The target is a cadmium efflux system accessory protein from Bacillota, or possibly one domain of it: MSSEKVTRLSNDTCDTFSYDEEKVSRIRAKIDQVSGVEMIFKALSDATRLKIAYALTLEKELCVCDVANIIGATTATASHHLRLLRNMGLARYRKEGKMVFYSLEDDHVRQLVSIAMIHEKEGIRHGR

The starting design is a helical minibinder of 83 residues: SSERERARQARIRELERMIRGYEEELERNQARLAELRARLEAAGGGEEADELRDQVRRTKMKIAAIIAILMLLNSMLARARAQ

A model of the two together, with the target as the first chain:
């Protein structure tokens, strides 16, 4: 009965589960590698946080007050975004006296932001 | 012009070199992650397990960043080849 119900009015529709098993198996073995990448895109999809991440590529580290002035916001707003970047694993901080300094977590985060800027710049030059 | 074409080909080669480098880094970090996960499973608990969990988290972040880099570079490479 199941095959009749699936196909009797619908030889032109497919609810048959059919796929290239070898290709799918190869890809499945690799897609777990992207786990966590969505977190990076979520962290950097906010325009203010992206500006902060970019500023952190231009200097080895920045104090919270400097970040606030760079983005034209309060220290509370800057601190909020910096904490989000830290919690998502994209930034770290250290204290020195009364100052709190933030930097990008590692060179790969820095490289990602820098390459994204190059990618955008090329789109503008080529008229799209 | 042939100068534009030479520049385009040079850029394609540079992007290909960058991609290969990050692919090598990706492979090394994926191997590291598998090693850390095996050690974590064997550890049972306590301070050693906590340290291994932190190393797993840090390695996963590095892998994620490298994959994102490769996505951008492959987009740039595809664009360069289309012109």
């Amino acid at each position: 009965m199941s095959s009749e119900k699936v196909t009797r009015l619908s030889n032109d529709t497919c609810d048959t589960f059919s796929y290239d098993e070898e290709k799918v198996s190869r890809i499945r073995a690799k897609i777990d590698q992207v786990s966590g990448v969505e977190m990076i895109f979520k962290a950097l999809s906010d325009a203010t946080r992206l500006k902060i991440a970019y500023a952190l590529t231009l200097e080895k580290e920045l104090c919270v007050c400097d970040v606030a002035n760079i983005i034209g916001a309060t220290t509370a707003t800057a601190s909020h975004h910096l904490r989000l970047l830290r919690n998502m694993g994209l930034a770290r901080y250290r204290k020195e006296g009364k100052m709190v300094f933030y930097s990008l977590e590692d060179d790969h985060v820095r490289q990602l932001v820098s390459i994204a800027m190059i990618h955008e710049k090329e789109g503008i030059r080529h008229g799209r | 012009s042939s100068e534009r074409e030479r520049a385009r080909q040079a850029r394609i080669r540079e992007l290909e070199r960058m991609i290969r480098g990050y692919e090598e880094e990706l492979e090394r970090n994926q191997a590291r992650l598998a090693e850390l996960r095996a050690r974590l499973e064997a550890a049972g608990g306590g301070e050693e397990a906590d340290e291994l969990r932190d190393q797993v988290r840090r390695t996963k972040m590095k892998i994620a960043a490298i994959i994102a880099i490769l996505m951008l570079l492959n987009s740039m490479l595809a664009r360069a080849r289309a012109q």

The site on the target includes helical residues from Q33 to F41 and from H108 to H126, with loop residues such as G36, G89 and D106. The binder meets it mainly with its second helix, helped by its first. All structures and binding outcomes here are computed predictions, not assay results. Every replacement is made in the binder, and each mutant is built from and compared with the current lead, initially the starting design.

Q: How does A64->L + S75->D affect the predicted favourability of binding?

A: It goes up, and this mutant becomes the current lead. On the second helix, A64 lies against target V37 and I40, whereas the larger leucine rests on G36 and V37. D75 keeps the serine's hydrogen bond to target H119. Binder A68 also gains contact with target F41, while binder Y22 loses target H108. Fuller nonpolar packing or a charged hydrogen-bond acceptor could each help, but this pair cannot separate them.

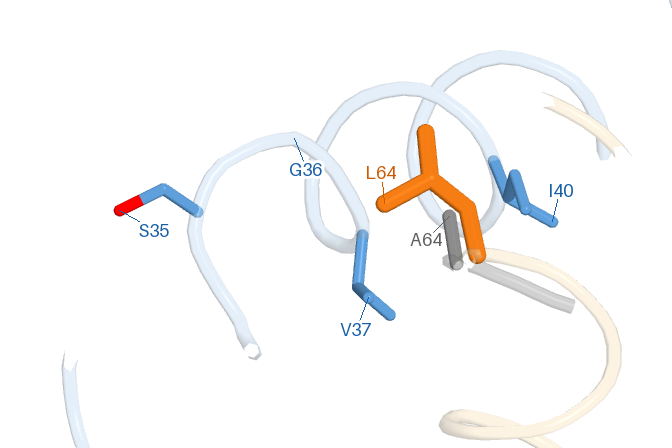
A64->L near target G36, V37 and I40, with the old side chain gray, the new one orange and target residues blue. The close-ups each come from a single predicted structure, whose polar contacts are dashed; the text follows the consensus of the predictions, so the two can differ.

Q: Is the E25->A + A68->S mutant predicted to bind more tightly than the current lead?

A: No; predicted binding is far weaker, with no reliable placement on the target. Alanine cannot make the hydrogen bond from E25, on the first helix, to target H108. Serine brings a hydroxyl to where A68 touches the nonpolar target residues F41 and L112. Either change could be responsible.

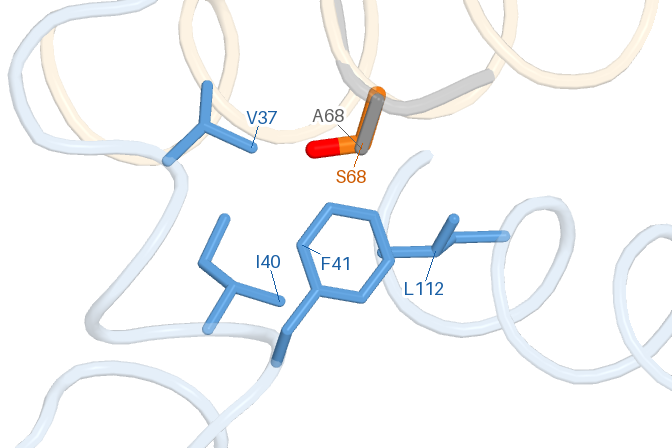
A68->S beside target V37, I40, F41 and L112.

Q: Is I66->Y likely to harm binding?

A: Yes, it is predicted to be harmful. Tyrosine lies against target H108 as isoleucine does, but binder E25 loses its hydrogen bond to that histidine. The bulky ring may disturb the way the two binder helices meet H108.

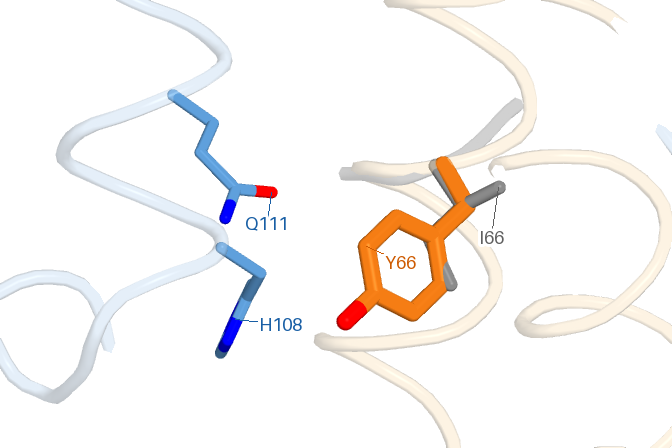
I66->Y with target H108 and Q111.

Q: What does R11->K do to the computed favourability of binding?

A: It is essentially unaffected, and the current lead keeps R11. Both arginine and lysine form a salt bridge from the first helix to target E122, suggesting that either positive group serves.

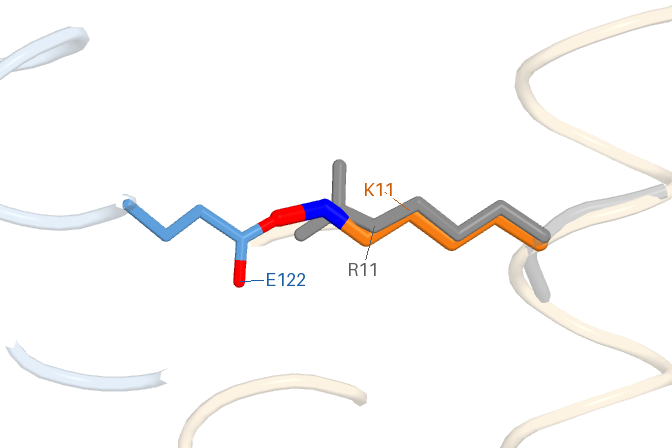
R11->K with target E122.

Q: Does I67->K + L72->W give tighter modelled binding than the current lead?

A: No; it is far weaker, and the binder's position becomes uncertain. I67 rests on target Q33, V34 and V37, and L72 on target I115, A116 and H119. Lysine brings charge to a largely nonpolar patch, and tryptophan may be too large for the leucine's space. Their separate costs are unknown.

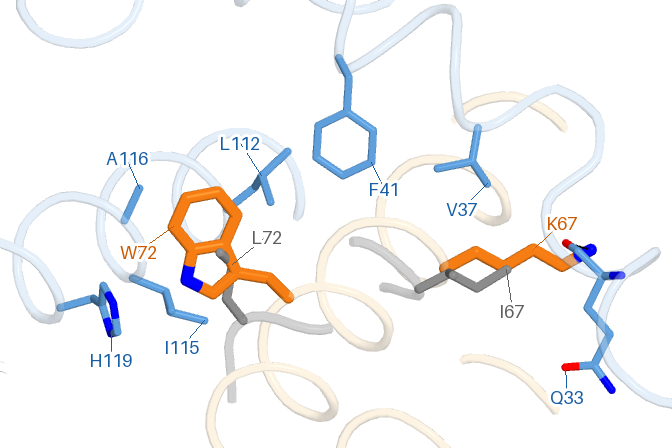
L72->W + I67->K among target Q33, V37, F41, I115, A116 and H119.

Q: Is I66->R + R79->H expected to damage binding?

A: Yes, severely, and no dependable model of the complex emerges. I66 sits against target H108, while R79 only grazes target H119, E122 and G123. Putting a long, charged side chain at the closer contact is the likelier problem, though this mutant alone cannot show it.

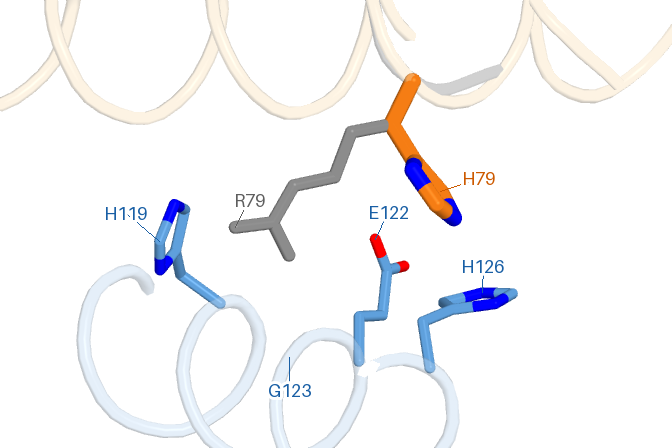
R79->H near target H119, E122, G123 and H126.

Q: How does the predicted favourability of binding respond to I66->N?

A: It drops sharply, and the binder cannot be placed with confidence. Asparagine is close to isoleucine in size but polar, and it favours helices less. Together with the tyrosine and arginine mutants, this suggests that target H108 is best met here by a medium-sized aliphatic side chain.

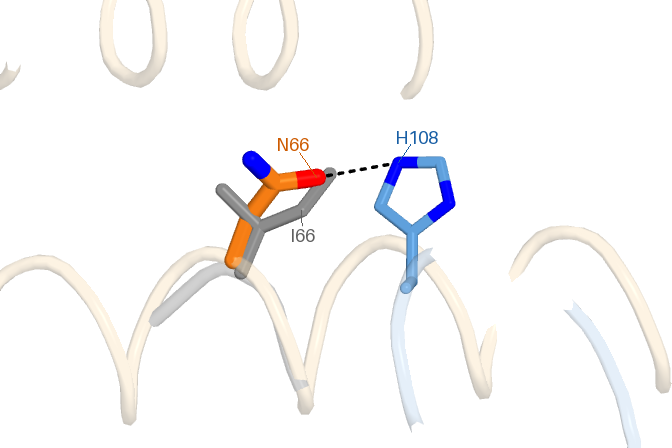
I66->N beside target H108.

Q: Should the A80->K mutant bind more tightly than the current lead?

A: Yes, it is predicted to, and it becomes the current lead. Neither alanine nor lysine at this position, near the end of the second helix, touches the target consistently, so the contacts do not explain the gain.

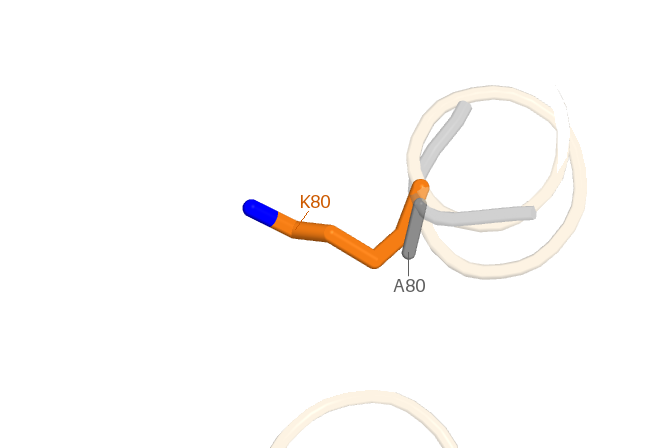
A80->K, with no target residue close enough to draw.

Q: Is I67->T + D75->N likely to be harmful to binding?

A: Yes, the prediction worsens. I67 covers target V34 and V37, but the smaller, more polar threonine reaches only V37. Asparagine keeps the hydrogen bond to target H119 without the aspartate's charge. Reduced packing, lost charge or both may account for the decline.

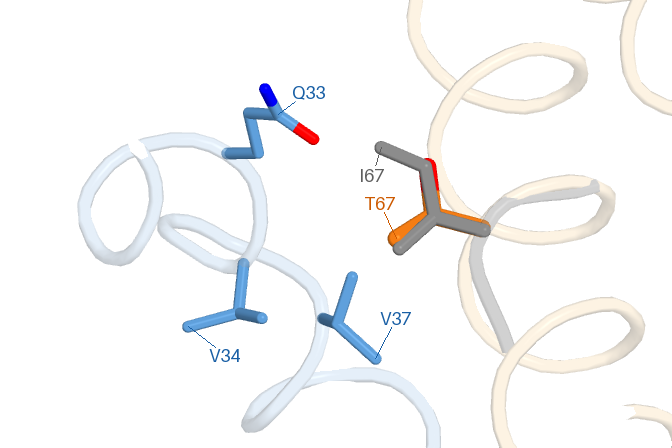
I67->T near target Q33, V34 and V37.

Q: How is the modelled favourability of binding affected by D75->S?

A: It goes down. Serine still hydrogen-bonds to target H119, though binder I67 loses contact with target V34. This reversal isolates one of the first mutant's replacements and supports keeping D75. A carboxylate may be a better partner for the histidine than a neutral group, which would also fit the asparagine mutant.

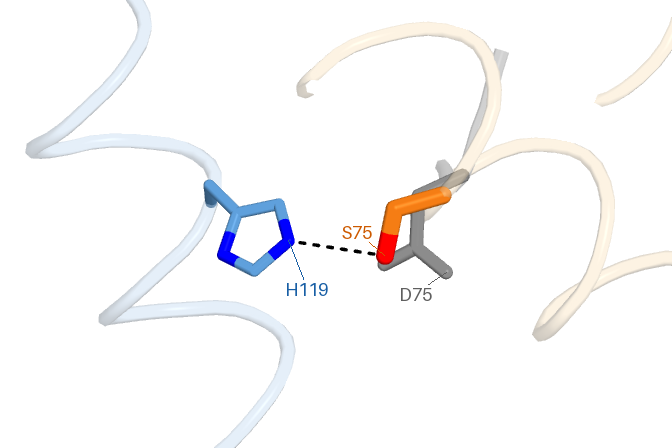
D75->S with target H119.

Q: Does R57->P + L72->V bind more tightly than the current lead in the prediction?

A: No; it is far weaker. Valine keeps the leucine's contacts with target I115 and H119 but no longer reaches A116. Position 57 has no lasting target contact before or after. However, proline lacks the backbone NH that a helix needs and could distort the second helix, which carries most of the interface.

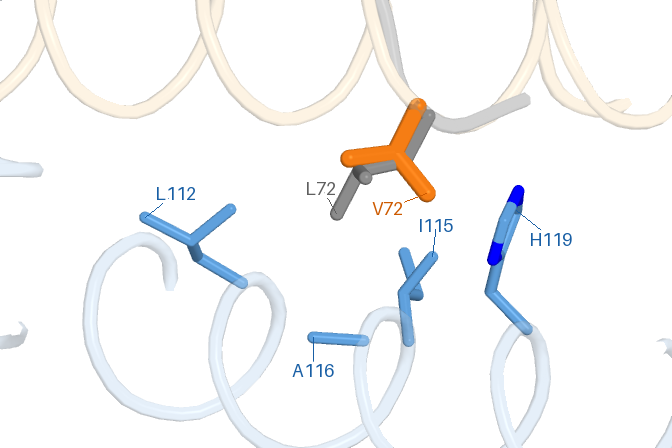
L72->V beside target L112, I115, A116 and H119.

Q: Is R11->E likely to hurt binding?

A: Yes, it is predicted to. The salt bridge to target E122 disappears, and the new glutamate finds no stable partner. Since lysine is tolerated here, positive charge appears to be what this position supplies.

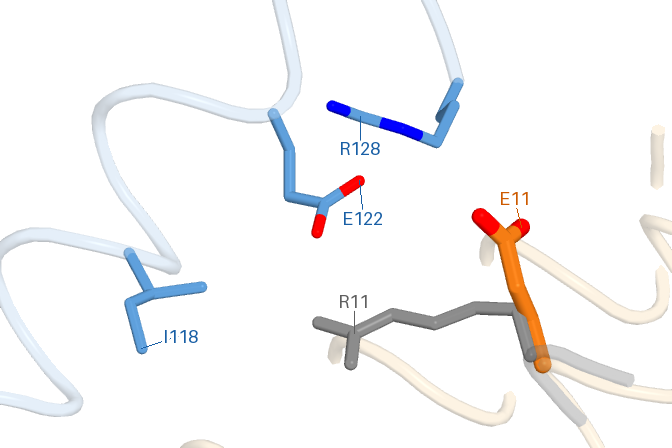
R11->E near target I118, E122 and R128.

Q: What happens to the computed favourability of binding with L72->V alone?

A: It goes down. The shorter side chain again keeps target I115 and H119 and loses A116, and a new contact between binder I69 and target H108 does not make up for it. Leucine seems to have the right reach. The decline is smaller than with R57->P included, suggesting that the proline adds a penalty of its own.

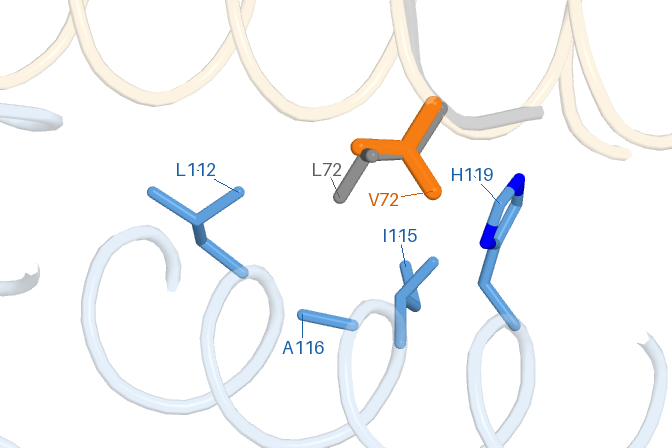
L72->V on its own, with target L112, I115, A116 and H119.

Q: Is the M18->K + K62->L mutant expected to bind more tightly than the current lead?

A: No; predicted binding is much weaker, with no trustworthy bound arrangement. M18, on the first helix, just brushes target I115, while K62 lies against target D106. The pair puts a charge near a nonpolar residue and removes a positive charge beside an acidic one. Both are plausible costs, and neither is tested alone.

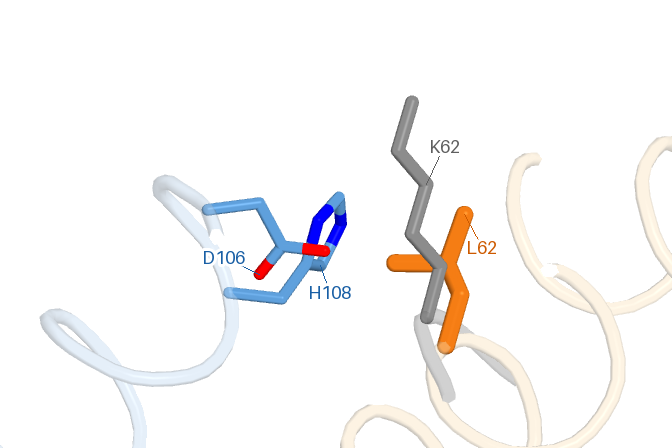
K62->L near target D106 and H108.

Q: Is R79->H alone likely to be harmful to binding?

A: No, it is predicted to be about neutral, and R79 stays. Arginine makes only glancing contact with target H119 and G123, and histidine makes no consistent contact. This points to I66->R as the main cause of the earlier pair's large decline.

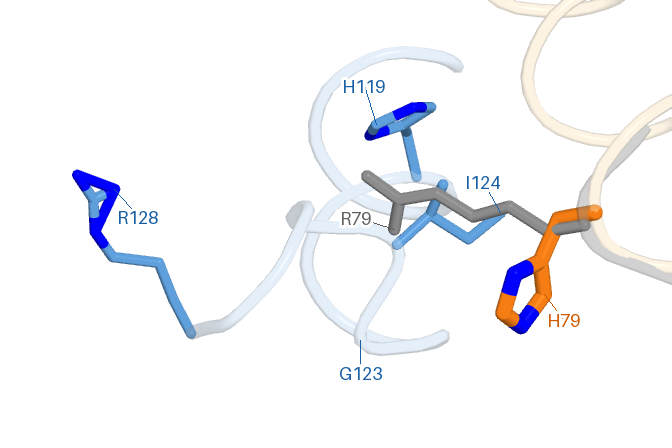
R79->H on its own, near target H119, G123, I124 and R128.

Q: How does I63->V + A65->L affect the predicted favourability of binding?

A: It goes up, making this mutant the current lead. A65 touches only target H108, whereas leucine also reaches I40 and V109, spanning two target helices. Binder K62 gains a salt bridge with target D106, and binder I69 gains contact with H108. Position 63 stays clear of the target. The leucine's added packing is the likelier explanation, but no mutant separates it from I63->V.

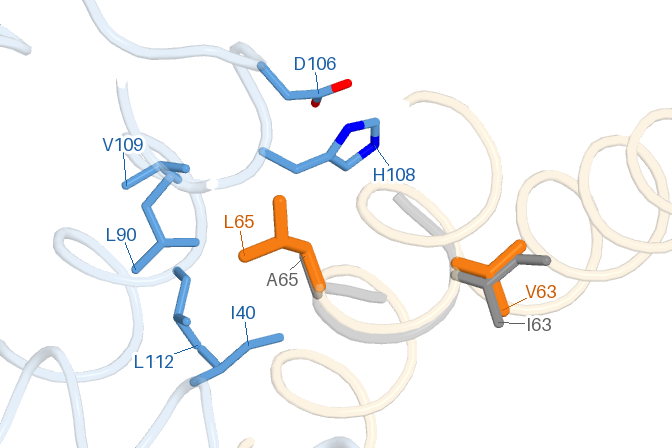
A65->L + I63->V with target I40, L90, D106, H108, V109 and L112.

Q: Does R37->E + K60->R give tighter predicted binding than the current lead?

A: No, it is essentially unchanged, and neither replacement is kept. Binder positions 37, on the first helix, and 60, on the second, have no regular target contact before or after, which may explain their tolerance. Binder M61 picks up target M39 without evident benefit.

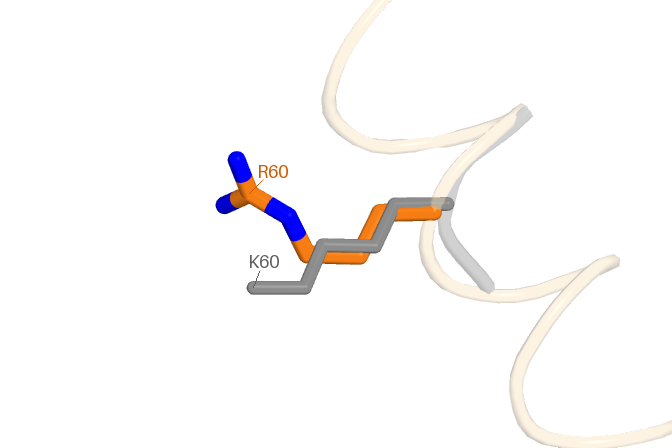
K60->R, with no target residue near enough to be shown.

The best design overall carries I63->V + A64->L + A65->L + S75->D + A80->K. It is predicted to bind far better than the starting design, with a confidently modelled interface.

Its sequence is: SSERERARQARIRELERMIRGYEEELERNQARLAELRARLEAAGGGEEADELRDQVRRTKMKVLLIIAILMLLNDMLARKRAQ

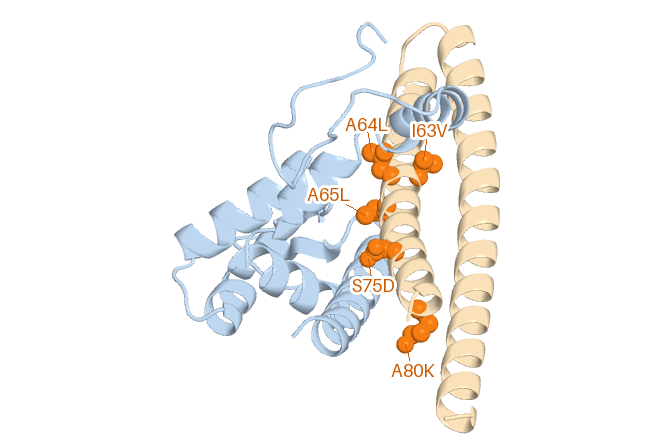
The whole final complex, with the target pale blue, the binder pale orange and side chains that differ from the start as orange spheres.

For this target, the predictions favour a continuous nonpolar face on the binder's second helix. L64 and I67 cover the target patch from V34 to V37, L65 reaches I40, H108 and V109, and I66 sits against H108. The small A68 meets target F41 and L112, while L72 spans I115, A116 and H119. Binder M61, I69, M71, L73 and M76 complete this face, though none is varied here.

Around that face, the predictions favour matched polar partners: arginine or lysine at binder position 11 for target E122, and aspartate at 75 for H119. The best design also retains K62 for target D106, E25 for H108 and Y22 for Q111. K80 is favoured for reasons the contacts do not reveal.

The predictions argue against a negative charge at binder position 11, polar or bulky aromatic side chains at 66, and shortening L72. On the weaker evidence of paired replacements, they also discourage polar or charged residues at 67 and 68, tryptophan at 72, loss of the E25 or K62 side chains, and proline within the second helix.